# Tuning an antibody against the YcgL protein Psyc_0800

The target is the YcgL domain-containing protein Psyc_0800 from Psychrobacter arcticus: MHCDIYKFLKHDDMYIYIARPDYPNDTDEIKDWLGVLPKDFRAGLGRSKFVMHLDLATTPALARVDKEEVLAKLASQGYFVQLPPQDVMRRQAELHARESQDSIYNT

The starting binder is an antibody Fv, made of a VH and a VL chain: VH: QVQLVQSGAEVKKPGASVKVSCKAFGYIFTDDVMHWVRQAPGQGLEWVGWIDPEYGDTRYAQKFQGRVTMTRDTSISTAYMELSRLRSDDTAVYYCARERLLSREPRVSWGQGTMVTVSS VL: DIQMTQSPSSVSASVGDRVTIACQASQYIRTNLNWYQQRPGKAPQLLIYAASNLKSGVPSRFSGSGSGTDFTLTINSLQPEDFATYYCQQDSRSTYTFGGGTKLEIK

Modelled complex:
Amino acid sequence: MHCDIYKFLKHDDMYIYIARPDYPNDTDEIKDWLGVLPKDFRAGLGRSKFVMHLDLATTPALARVDKEEVLAKLASQGYFVQLPPQDVMRRQAELHARESQDSIYNT
Amino acid sequence: QVQLVQSGAEVKKPGASVKVSCKAFGYIFTDDVMHWVRQAPGQGLEWVGWIDPEYGDTRYAQKFQGRVTMTRDTSISTAYMELSRLRSDDTAVYYCARERLLSREPRVSWGQGTMVTVSS
Amino acid sequence: DIQMTQSPSSVSASVGDRVTIACQASQYIRTNLNWYQQRPGKAPQLLIYAASNLKSGVPSRFSGSGSGTDFTLTINSLQPEDFATYYCQQDSRSTYTFGGGTKLEIK
Repeated sequence: MHCDIYKFLKHDDMYIYIARPDYPNDTDEIKDWLGVLPKDFRAGLGRSKFVMHLDLATTPALARVDKEEVLAKLASQGYFVQLPPQDVMRRQAELHARESQDSIYNT
Repeated sequence: QVQLVQSGAEVKKPGASVKVSCKAFGYIFTDDVMHWVRQAPGQGLEWVGWIDPEYGDTRYAQKFQGRVTMTRDTSISTAYMELSRLRSDDTAVYYCARERLLSREPRVSWGQGTMVTVSS
Repeated sequence: DIQMTQSPSSVSASVGDRVTIACQASQYIRTNLNWYQQRPGKAPQLLIYAASNLKSGVPSRFSGSGSGTDFTLTINSLQPEDFATYYCQQDSRSTYTFGGGTKLEIK
């Protein structure tokens, strides 16, 4: 399974894996690959950035995520969300409680 | 042919503010993030912050929080960085830099730099 | 903000030598690490992105490695044009950080 990894500029330590099931035959520089995400979830995340392409078949393990969980989510829904570590999520929640404007944890 | 053209050199006294401009050519200004990076004479690169020109979102390095403001005017494809309460150690060349975010190979383009001198 | 520690701060080497420059992040950054070259009086130029990917047009004598917190830039068979200062730069967080730089002087 091939995938692309994205992050969002205004969020720390959050990553989105996007399935590339027909790689390299599905290569399209114009395609909005993040379009597979739920609309309301995506709307709260802001500007995205491409991080890397990954071939999970040749990757023995992933740091900080279970490779088998990633593969299962990519197969079932076409994406996987790697949330920030608990301490990062706590800091972000404290900032958002002040203004109640960021929906990363409330959507 | 991306080009970033910055405003001219500035000389300021301690306690003043400076506003540097960066006019973008050769791409859709709102598609890409704009960074500001400074370099004091004989010193290393120091990231100041970025602005997303489409929505106006910003992030600043911790040491500049409360002293820096980044803005833009999309009608003239121009980004701005304002630094307040200047001190002598703010003397540096200030660069704008455009980062193309969704390309698989990053594309970063730099302005020519703006010398800001803070002296009594 | 993540601190980036770069070593050595300077190095003197001869044409044809191999040089290795180290960069260490204060926190885990996966492979979100770029290398820049800056020649005197010029703006920085991207050499390597995502820790190990060589930018198009950059000579193959440049290579990068590492993940997590420890990263290395290697220049094989130094050429006179490699006289420059080299910076690592993390883009893992919503705030970016440069390393302190390594000045490479050709003997």

The site spans several target strands and their adjoining loops. It offers basic side chains (Lys7, Lys10, Arg47, Lys49, Arg64), hydrophobic and aromatic surface (Tyr6, Leu9, Tyr15, Phe50, Val51, Met52) and some acids (Asp4, Asp12, Asp13).

Binder residues are labelled VH or VL, and unlabelled ones belong to the target. Numbering is sequential along each chain and follows no antibody scheme. Nothing here is measured: every structure and every effect on binding is a computed prediction.

## 1. VH 104 and 108, VL 32

Do VH arginine 104 to lysine, VH valine 108 to threonine and VL asparagine 32 to aspartate tend to improve or spoil binding?

Result: In the prediction, they seem to do neither.

VH Lys104 still rests on Phe50 but lacks the arginine's salt bridge to Asp4 and its close approach to the like-charged Arg20. VL Asp32 trades a hydrogen bond to Tyr15 for a salt bridge to Lys7, while VH 108 makes no lasting contact. Gains and losses may cancel, and the starting design remains the incumbent, the best so far.

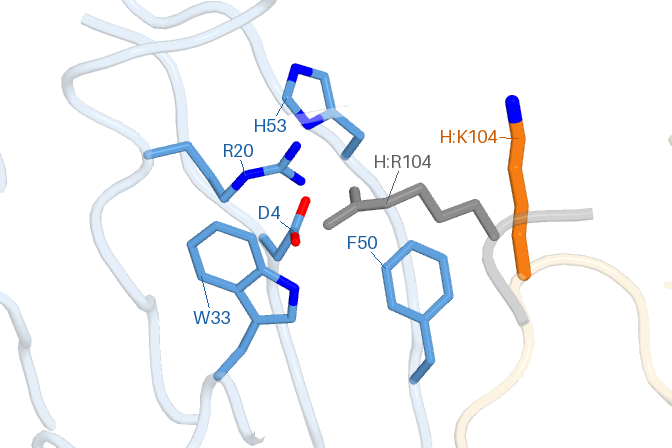
VH arginine 104 (gray) to lysine (orange), with target residues including Asp4, Arg20 and Phe50 in blue. In every panel, a dashed line is a polar contact in that particular model; the text counts only contacts that most of the models share.

## 2. VH 52

After VH aspartate 52 to tyrosine, how well does the antibody bind?

Result: Far less well than before, by prediction.

The tyrosine lies against Arg47 and hydrogen-bonds to it, but cannot replace the aspartate's salt bridge. The backbone of VH Thr30 also lets go of Arg47. This lone mutation suggests that the arginine needs a negative partner here.

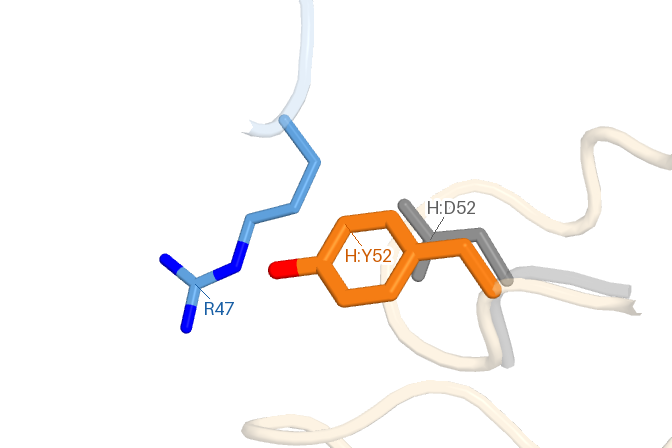
VH aspartate 52 to tyrosine, beside target Arg47.

## 3. VL 32

Is the VL asparagine 32 to valine mutant going to bind worse?

Result: No, it is predicted to bind better, and becomes the incumbent.

The asparagine's hydrogen bond to Tyr15 gives way to packing against Val51. A hydrogen bond must repay the cost of shedding water, so a small hydrophobic contact may be the better bargain.

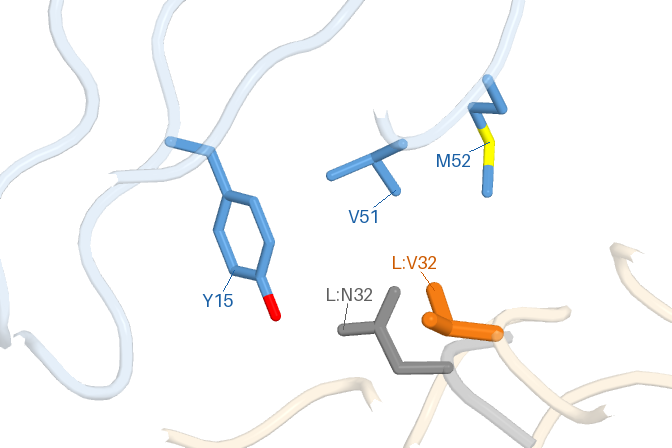
VL asparagine 32 to valine, with target Tyr15, Val51 and Met52.

## 4. VH 55 and 105, VL 30

Do VH tyrosine 55 to glutamate, VH glutamate 105 to valine and VL arginine 30 to phenylalanine strengthen the antibody's hold?

Result: No, predicted binding stays roughly level, and the incumbent stands.

Neither VH position touches the target consistently. VL 30 exchanges a hydrogen bond to Tyr17 and contact with Met52 for packing against Tyr15, apparently an even trade.

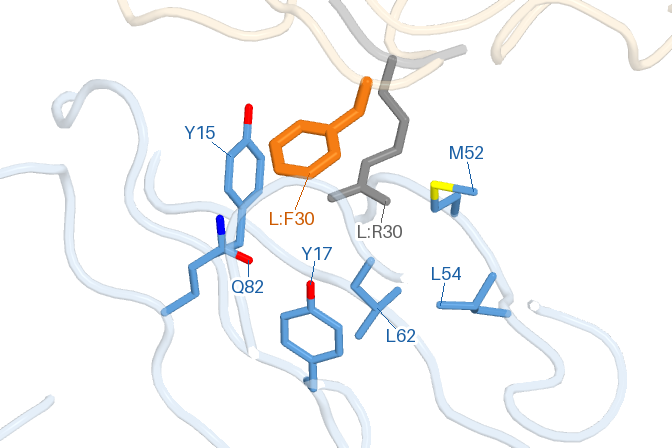
VL arginine 30 to phenylalanine, near target Tyr15, Tyr17 and Met52.

## 5. VH 103, VL 29, 30 and 92

Taken together, are VH serine 103 to proline, VL isoleucine 29 to valine, VL arginine 30 to phenylalanine and VL serine 92 to tyrosine affinity-enhancing, reducing or neutral?

Result: Affinity-neutral, as modelled, so none is kept.

The pose shifts. VL Phe30 leaves Tyr17 and Met52 for Arg64 and the target's C-terminal tail, and VL Tyr92 hydrogen-bonds to Lys7, Asp13 and Arg64. VH 103 still only grazes Phe50, and VL 29 stays clear. VH Arg59 loses Lys10, which may offset the new contacts.

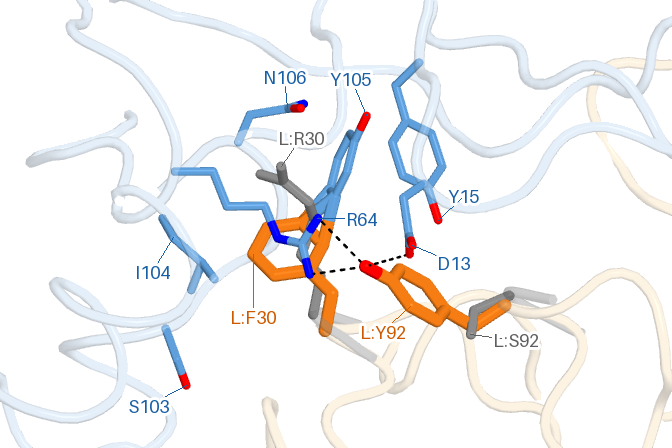
VL arginine 30 to phenylalanine and VL serine 92 to tyrosine near target Asp13, Tyr15 and Arg64, with the old binder overlaid on the new pose.

## 6. VH 103 and 104, VL 32 and 92

Do VH serine 103 to proline, VH arginine 104 to proline, VL valine 32 to aspartate and VL serine 92 to tyrosine improve or spoil binding?

Result: They are predicted to improve it, and all four join the incumbent.

In a shifted pose, VH Pro103 settles against Tyr6 and Phe50, and VH Pro106 also reaches Phe50. VH 104 gives up its bridge to Asp4 but escapes Arg20's like charge. VL Asp32 leaves Val51 to pair with Lys7 and hydrogen-bond to Tyr15, while VL Tyr92 bonds to Asp13 and, through backbone, Lys7.

Proline restricts backbone motion and may shape this loop, CDR-H3, to fit the aromatic patch, though no single mutation can claim the gain.

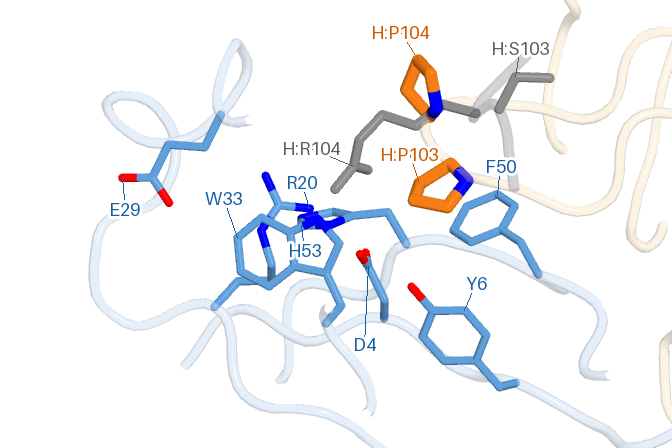
VH serine 103 and VH arginine 104 to proline, near target Asp4, Tyr6, Arg20 and Phe50.

## 7. VH 103, VL 30, 31 and 93

After VH proline 103 to serine, VL arginine 30 to phenylalanine, VL threonine 31 to isoleucine and VL arginine 93 to serine, how well does it bind?

Result: Less well, according to the prediction.

VH Ser103 loses Tyr6 and merely brushes Phe50, and VL Ser93 drops a salt bridge to Asp13. VL 30 stays on Tyr15 and VL 31 remains marginal, so the first two losses are the more obvious suspects.

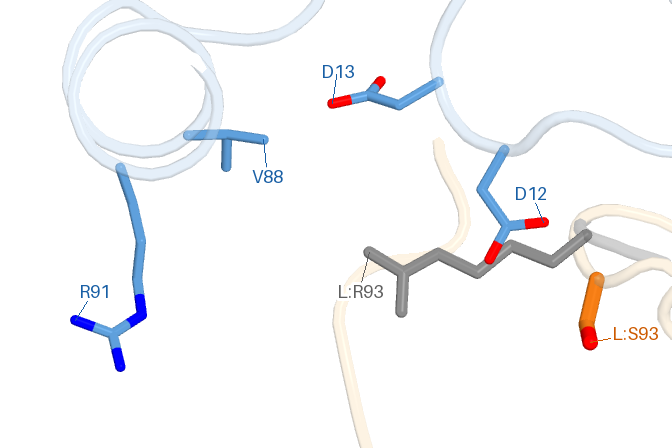
VL arginine 93 to serine, with target Asp12, Asp13 and Arg91.

## 8. VH 103, VL 28 and 94

Will a mutant with VH proline 103 to glutamate, VL tyrosine 28 to aspartate and VL serine 94 to valine bind worse?

Result: Yes, its computed binding is far worse.

VL Val94 gains contact from Leu9 through Asp12. However, VH Glu103 loses the snug fit with Tyr6 and Phe50, and VL Asp28 abandons Arg64 despite their opposite charges. Charge seems a poor substitute for the lost ring packing.

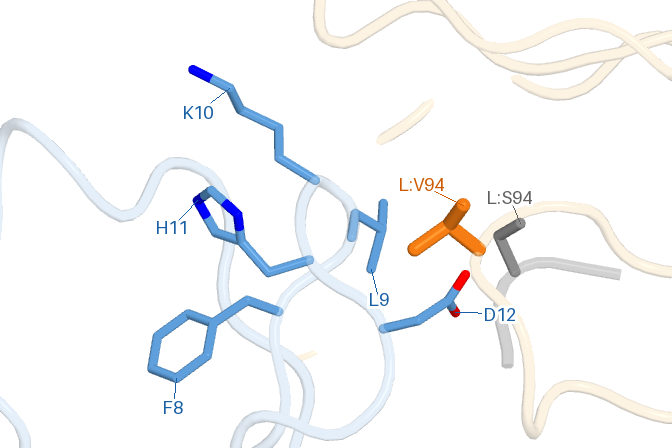
VL serine 94 to valine, along target Phe8 through Asp12.

## 9. VH 50

Does VH tryptophan 50 to glutamine strengthen the hold on the target?

Result: No, modelled binding stays about where it was, and the tryptophan is retained.

Glutamine only skims Leu9, where tryptophan lies against it. Either that packing matters little, or new contacts compensate, such as a salt bridge from VL Arg93 to Asp12.

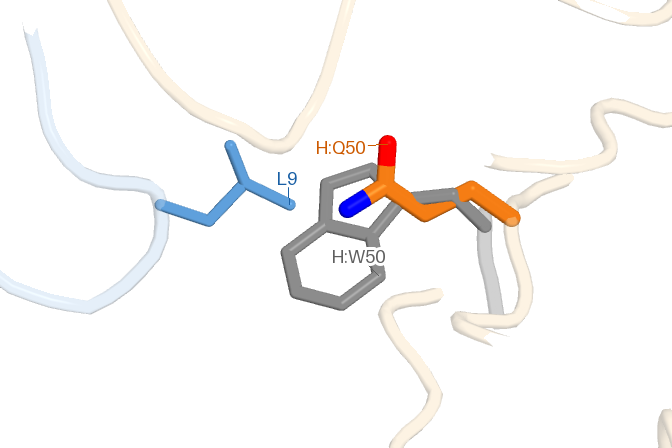
VH tryptophan 50 to glutamine, beside target Leu9.

## 10. VH 28, 103 and 104

Is the combination of VH isoleucine 28 to threonine, VH proline 103 to serine and VH proline 104 to arginine affinity-enhancing, reducing or neutral?

Result: Affinity-reducing, by prediction.

The pose moves, and VH Arg104 finds Phe50 and His53, but VH 103 and VH Pro106 loosen from the aromatic patch. Since VH 28 has no steady contact either way, removing the prolines is the likelier cause.

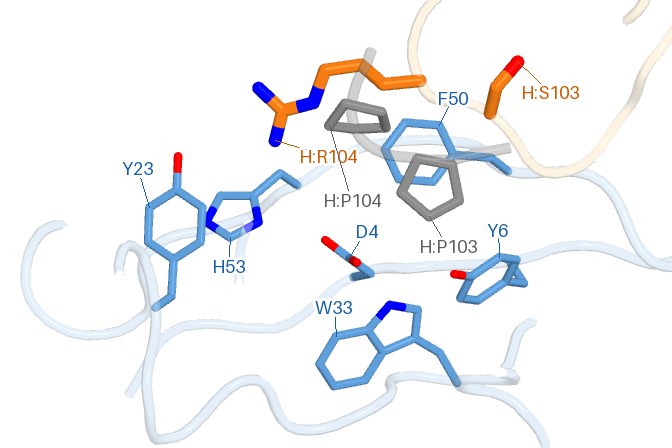
VH proline 103 to serine and VH proline 104 to arginine, near target Tyr6, Phe50 and His53.

## 11. VL 30, 32 and 95

Do VL arginine 30 to phenylalanine, VL aspartate 32 to glutamate and VL threonine 95 to serine tend to improve or spoil binding?

Result: They are predicted to spoil it.

VL Glu32 preserves the bonds to Lys7 and Tyr15, and VL Ser95 hardly reaches the target. VL Phe30 moves from Tyr15 to Ala63 and Arg64, while VL Tyr28 loses Arg64 and VL Tyr92 its bond to Asp13. The new contacts may come at their neighbours' expense.

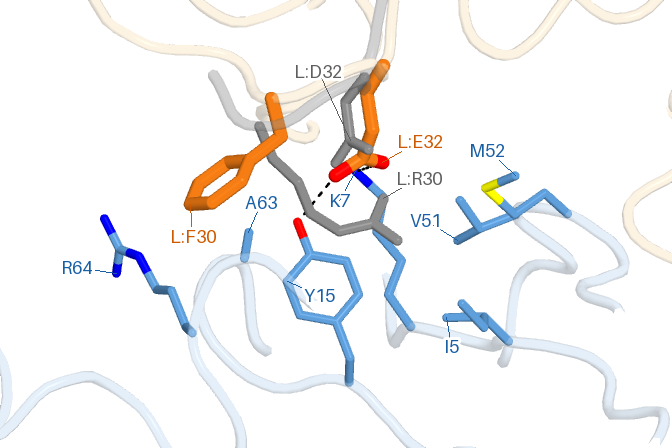
VL aspartate 32 to glutamate and VL arginine 30 to phenylalanine, near target Lys7, Tyr15, Ala63 and Arg64.

## 12. VL 92

After VL tyrosine 92 to lysine, how well does the antibody bind?

Result: Probably less well, though the prediction is uncertain.

Lysine keeps the backbone bond to Lys7 and turns the hydrogen bond with Asp13 into a salt bridge. But VL Asp32 loses its own bridge to Lys7, perhaps because another positive charge unsettles this network.

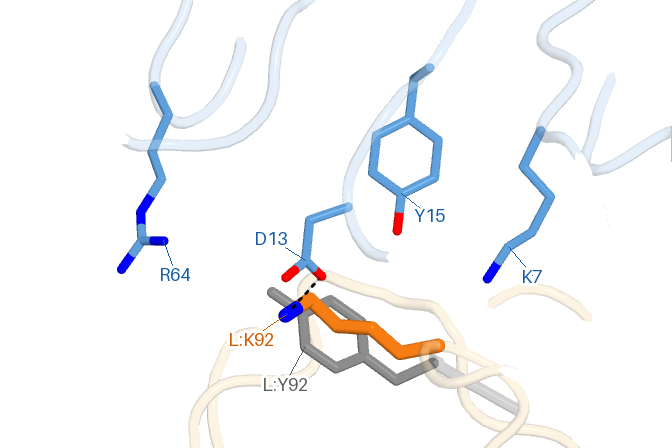
VL tyrosine 92 to lysine, with target Lys7, Asp13, Tyr15 and Arg64.

## 13. VL 28, 30, 49 and 94

Will a mutant with VL tyrosine 28 to tryptophan, VL arginine 30 to valine, VL tyrosine 49 to valine and VL serine 94 to lysine bind worse?

Result: Yes, far worse in the prediction.

VL Trp28 leaves Arg64 as VL Val30 moves there from Tyr15, and the framework position VL 49 stays peripheral. VL Lys94 gains bonds to Lys10 and Asp12, but VH Pro103 loses Tyr6 and VL Tyr92 its bond to Lys7. The damage appears spread across both chains.

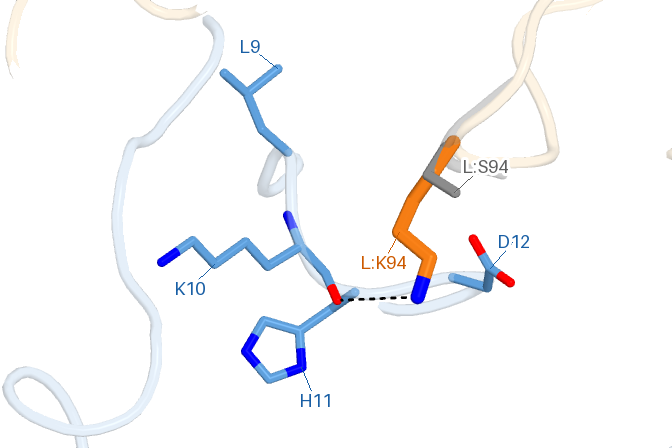
VL serine 94 to lysine beside target Leu9 through Asp12, with the old binder overlaid on the new pose.

## 14. VH 52, VL 28 and 50

Do VH aspartate 52 to glutamine, VL tyrosine 28 to methionine and VL alanine 50 to methionine strengthen binding?

Result: No, predicted binding gets much weaker.

VL Met28 scarcely meets Arg64, and VL Met50 swaps Met52 for Tyr15 and Val51. VH Gln52 offers Arg47 a hydrogen bond instead of a salt bridge, and the backbone bonds from VH Thr30 and VH Asp31 to Arg47 vanish. This echoes mutant 2, although the VL mutations may contribute.

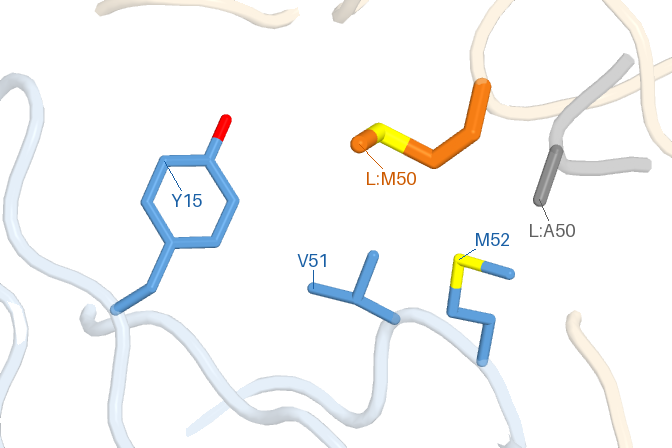
VL alanine 50 to methionine, near target Tyr15, Val51 and Met52.

## 15. VH 28 and 102, VL 93

Together, are VH isoleucine 28 to threonine, VH leucine 102 to isoleucine and VL arginine 93 to serine affinity-enhancing, reducing or neutral?

Result: Slightly affinity-enhancing, as computed, and all three enter the incumbent.

VH 28 remains out of contact, and VH 102 still grazes Phe50. VL Ser93 surrenders the bridge to Asp13 but removes a positive charge near Arg91. Elsewhere, VH gains packing against Leu9, Lys10 and Arg47, while VL Asp32 loses its bridge to Lys7. The contacts do not single out a cause.

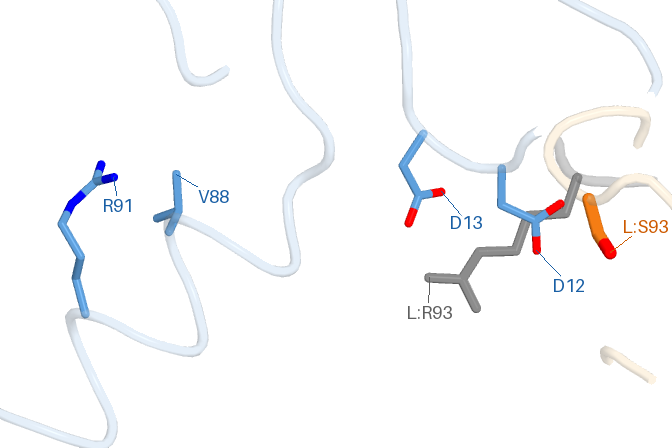
VL arginine 93 to serine, near target Asp12, Asp13, Val88 and Arg91.

## 16. VL 28, 92 and 94

Do VL tyrosine 28 to tryptophan, VL tyrosine 92 to threonine and VL serine 94 to glutamate improve or spoil binding?

Result: Neither, by prediction, so the incumbent stands.

VL Trp28 keeps Arg64, and VL Thr92 retains the backbone bond to Lys7 while exchanging Asp13 for Tyr15. VL Glu94 adds hydrogen bonds to Gln92 and His96, possibly offset by repulsion from target Asp12 and Glu99.

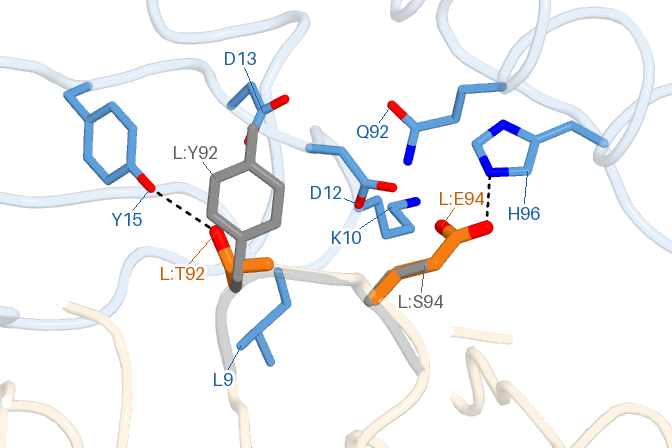
VL serine 94 to glutamate and VL tyrosine 92 to threonine near target Asp12, Tyr15, Gln92 and His96, with the old binder overlaid on the new pose.

## 17. VH 102, 103 and 104, VL 95

After VH isoleucine 102 to asparagine, VH proline 103 to serine, VH proline 104 to glycine and VL threonine 95 to proline, how well does it bind?

Result: Far less well, as modelled.

VH Asn102 adds hydrogen bonds to Ser48 and the Phe50 backbone, but VH Ser103 loses Tyr6 and, like VH Gly104, only skims Phe50. VL 95 stays out of contact. Serine and glycine probably make the loop more flexible and costlier to hold in place.

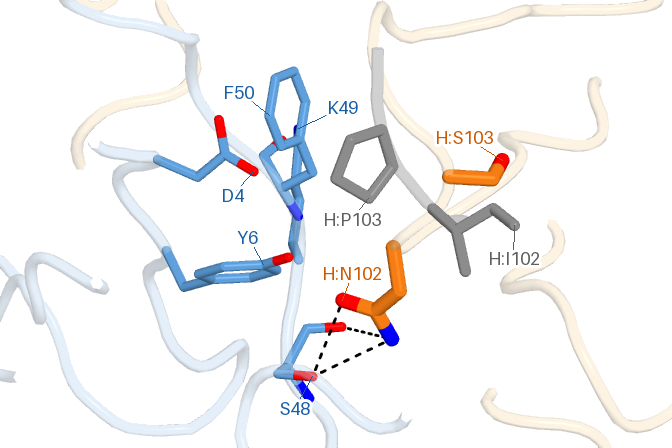
VH isoleucine 102 to asparagine and VH proline 103 to serine, near target Tyr6, Ser48 and Phe50.

## 18. VL 94

Is the VL serine 94 to tryptophan mutant going to bind worse?

Result: Yes, it is predicted to bind worse.

Tryptophan reaches Lys7, Phe8, Leu9 and Lys49, but forfeits the serine's contact with Lys10 and backbone bond to Asp12. VH Val33 loses Leu9, and VH Trp50 and VH Asp57 stop packing against Lys10. The large ring may disturb how this target loop sits against VH.

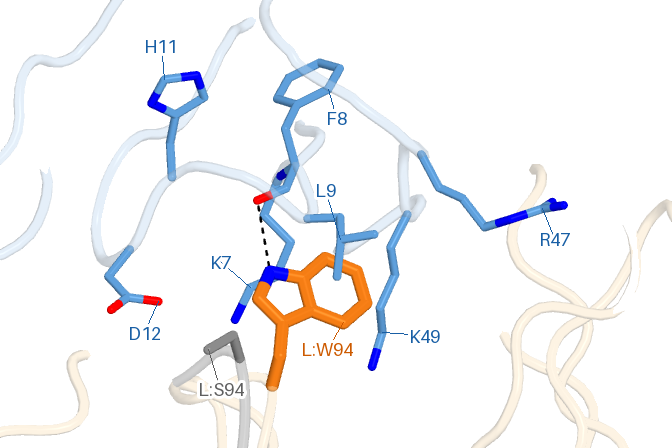
VL serine 94 to tryptophan, with target Lys7, Phe8, Leu9 and Lys49.

## The final design

Mutant 15 is the best overall, with a confidently modelled interface and far better predicted binding than the start. It carries Thr28, Ile102, Pro103 and Pro104 in VH, and Asp32, Tyr92 and Ser93 in VL.

Its sequence is: VH: QVQLVQSGAEVKKPGASVKVSCKAFGYTFTDDVMHWVRQAPGQGLEWVGWIDPEYGDTRYAQKFQGRVTMTRDTSISTAYMELSRLRSDDTAVYYCARERLIPPEPRVSWGQGTMVTVSS VL: DIQMTQSPSSVSASVGDRVTIACQASQYIRTDLNWYQQRPGKAPQLLIYAASNLKSGVPSRFSGSGSGTDFTLTINSLQPEDFATYYCQQDYSSTYTFGGGTKLEIK

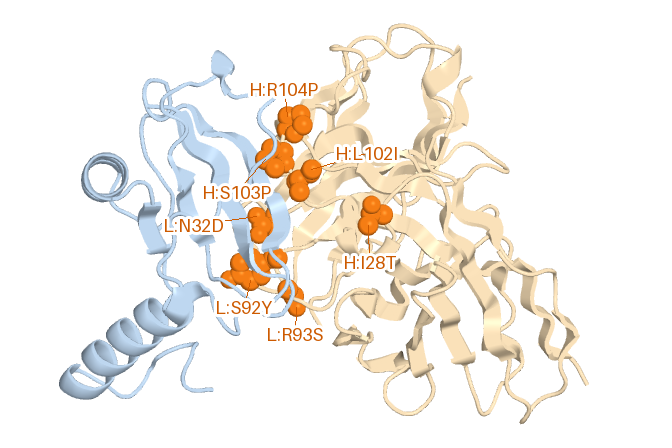
The final complex, with the target pale blue, the binder pale orange and side chains that differ from the start as orange spheres.

## What this target wants

The predictions favor acids facing the target's basic residues: VH Asp52 and VH Glu54 at Arg47, VH Asp57 at Lys10, and VH Glu99 and VL Asp91 at Lys49. Of these, only VH 52 is varied, and both mutants that neutralize it fare far worse.

Around Tyr6 and Phe50, they favor a stiff, nonpolar CDR-H3, with VH Leu101 bonding backbone to backbone with Phe50 and prolines at VH 103 and VH 104. Every mutant that removes VH Pro103 declines, although each carries other mutations.

In VL, they favor an aromatic ring at position 28 against Arg64, and valine or, in the right company, aspartate at 32 near Val51 and Tyr15. Tyrosine is probably preferable to lysine at VL 92, and a small serine suits VL 94 beside Lys10 and Asp12.

They argue against losing the charge at VH 52, loosening CDR-H3 or placing tryptophan at VL 94. Extra contacts repeatedly bring no predicted gain when established ones are lost along the way.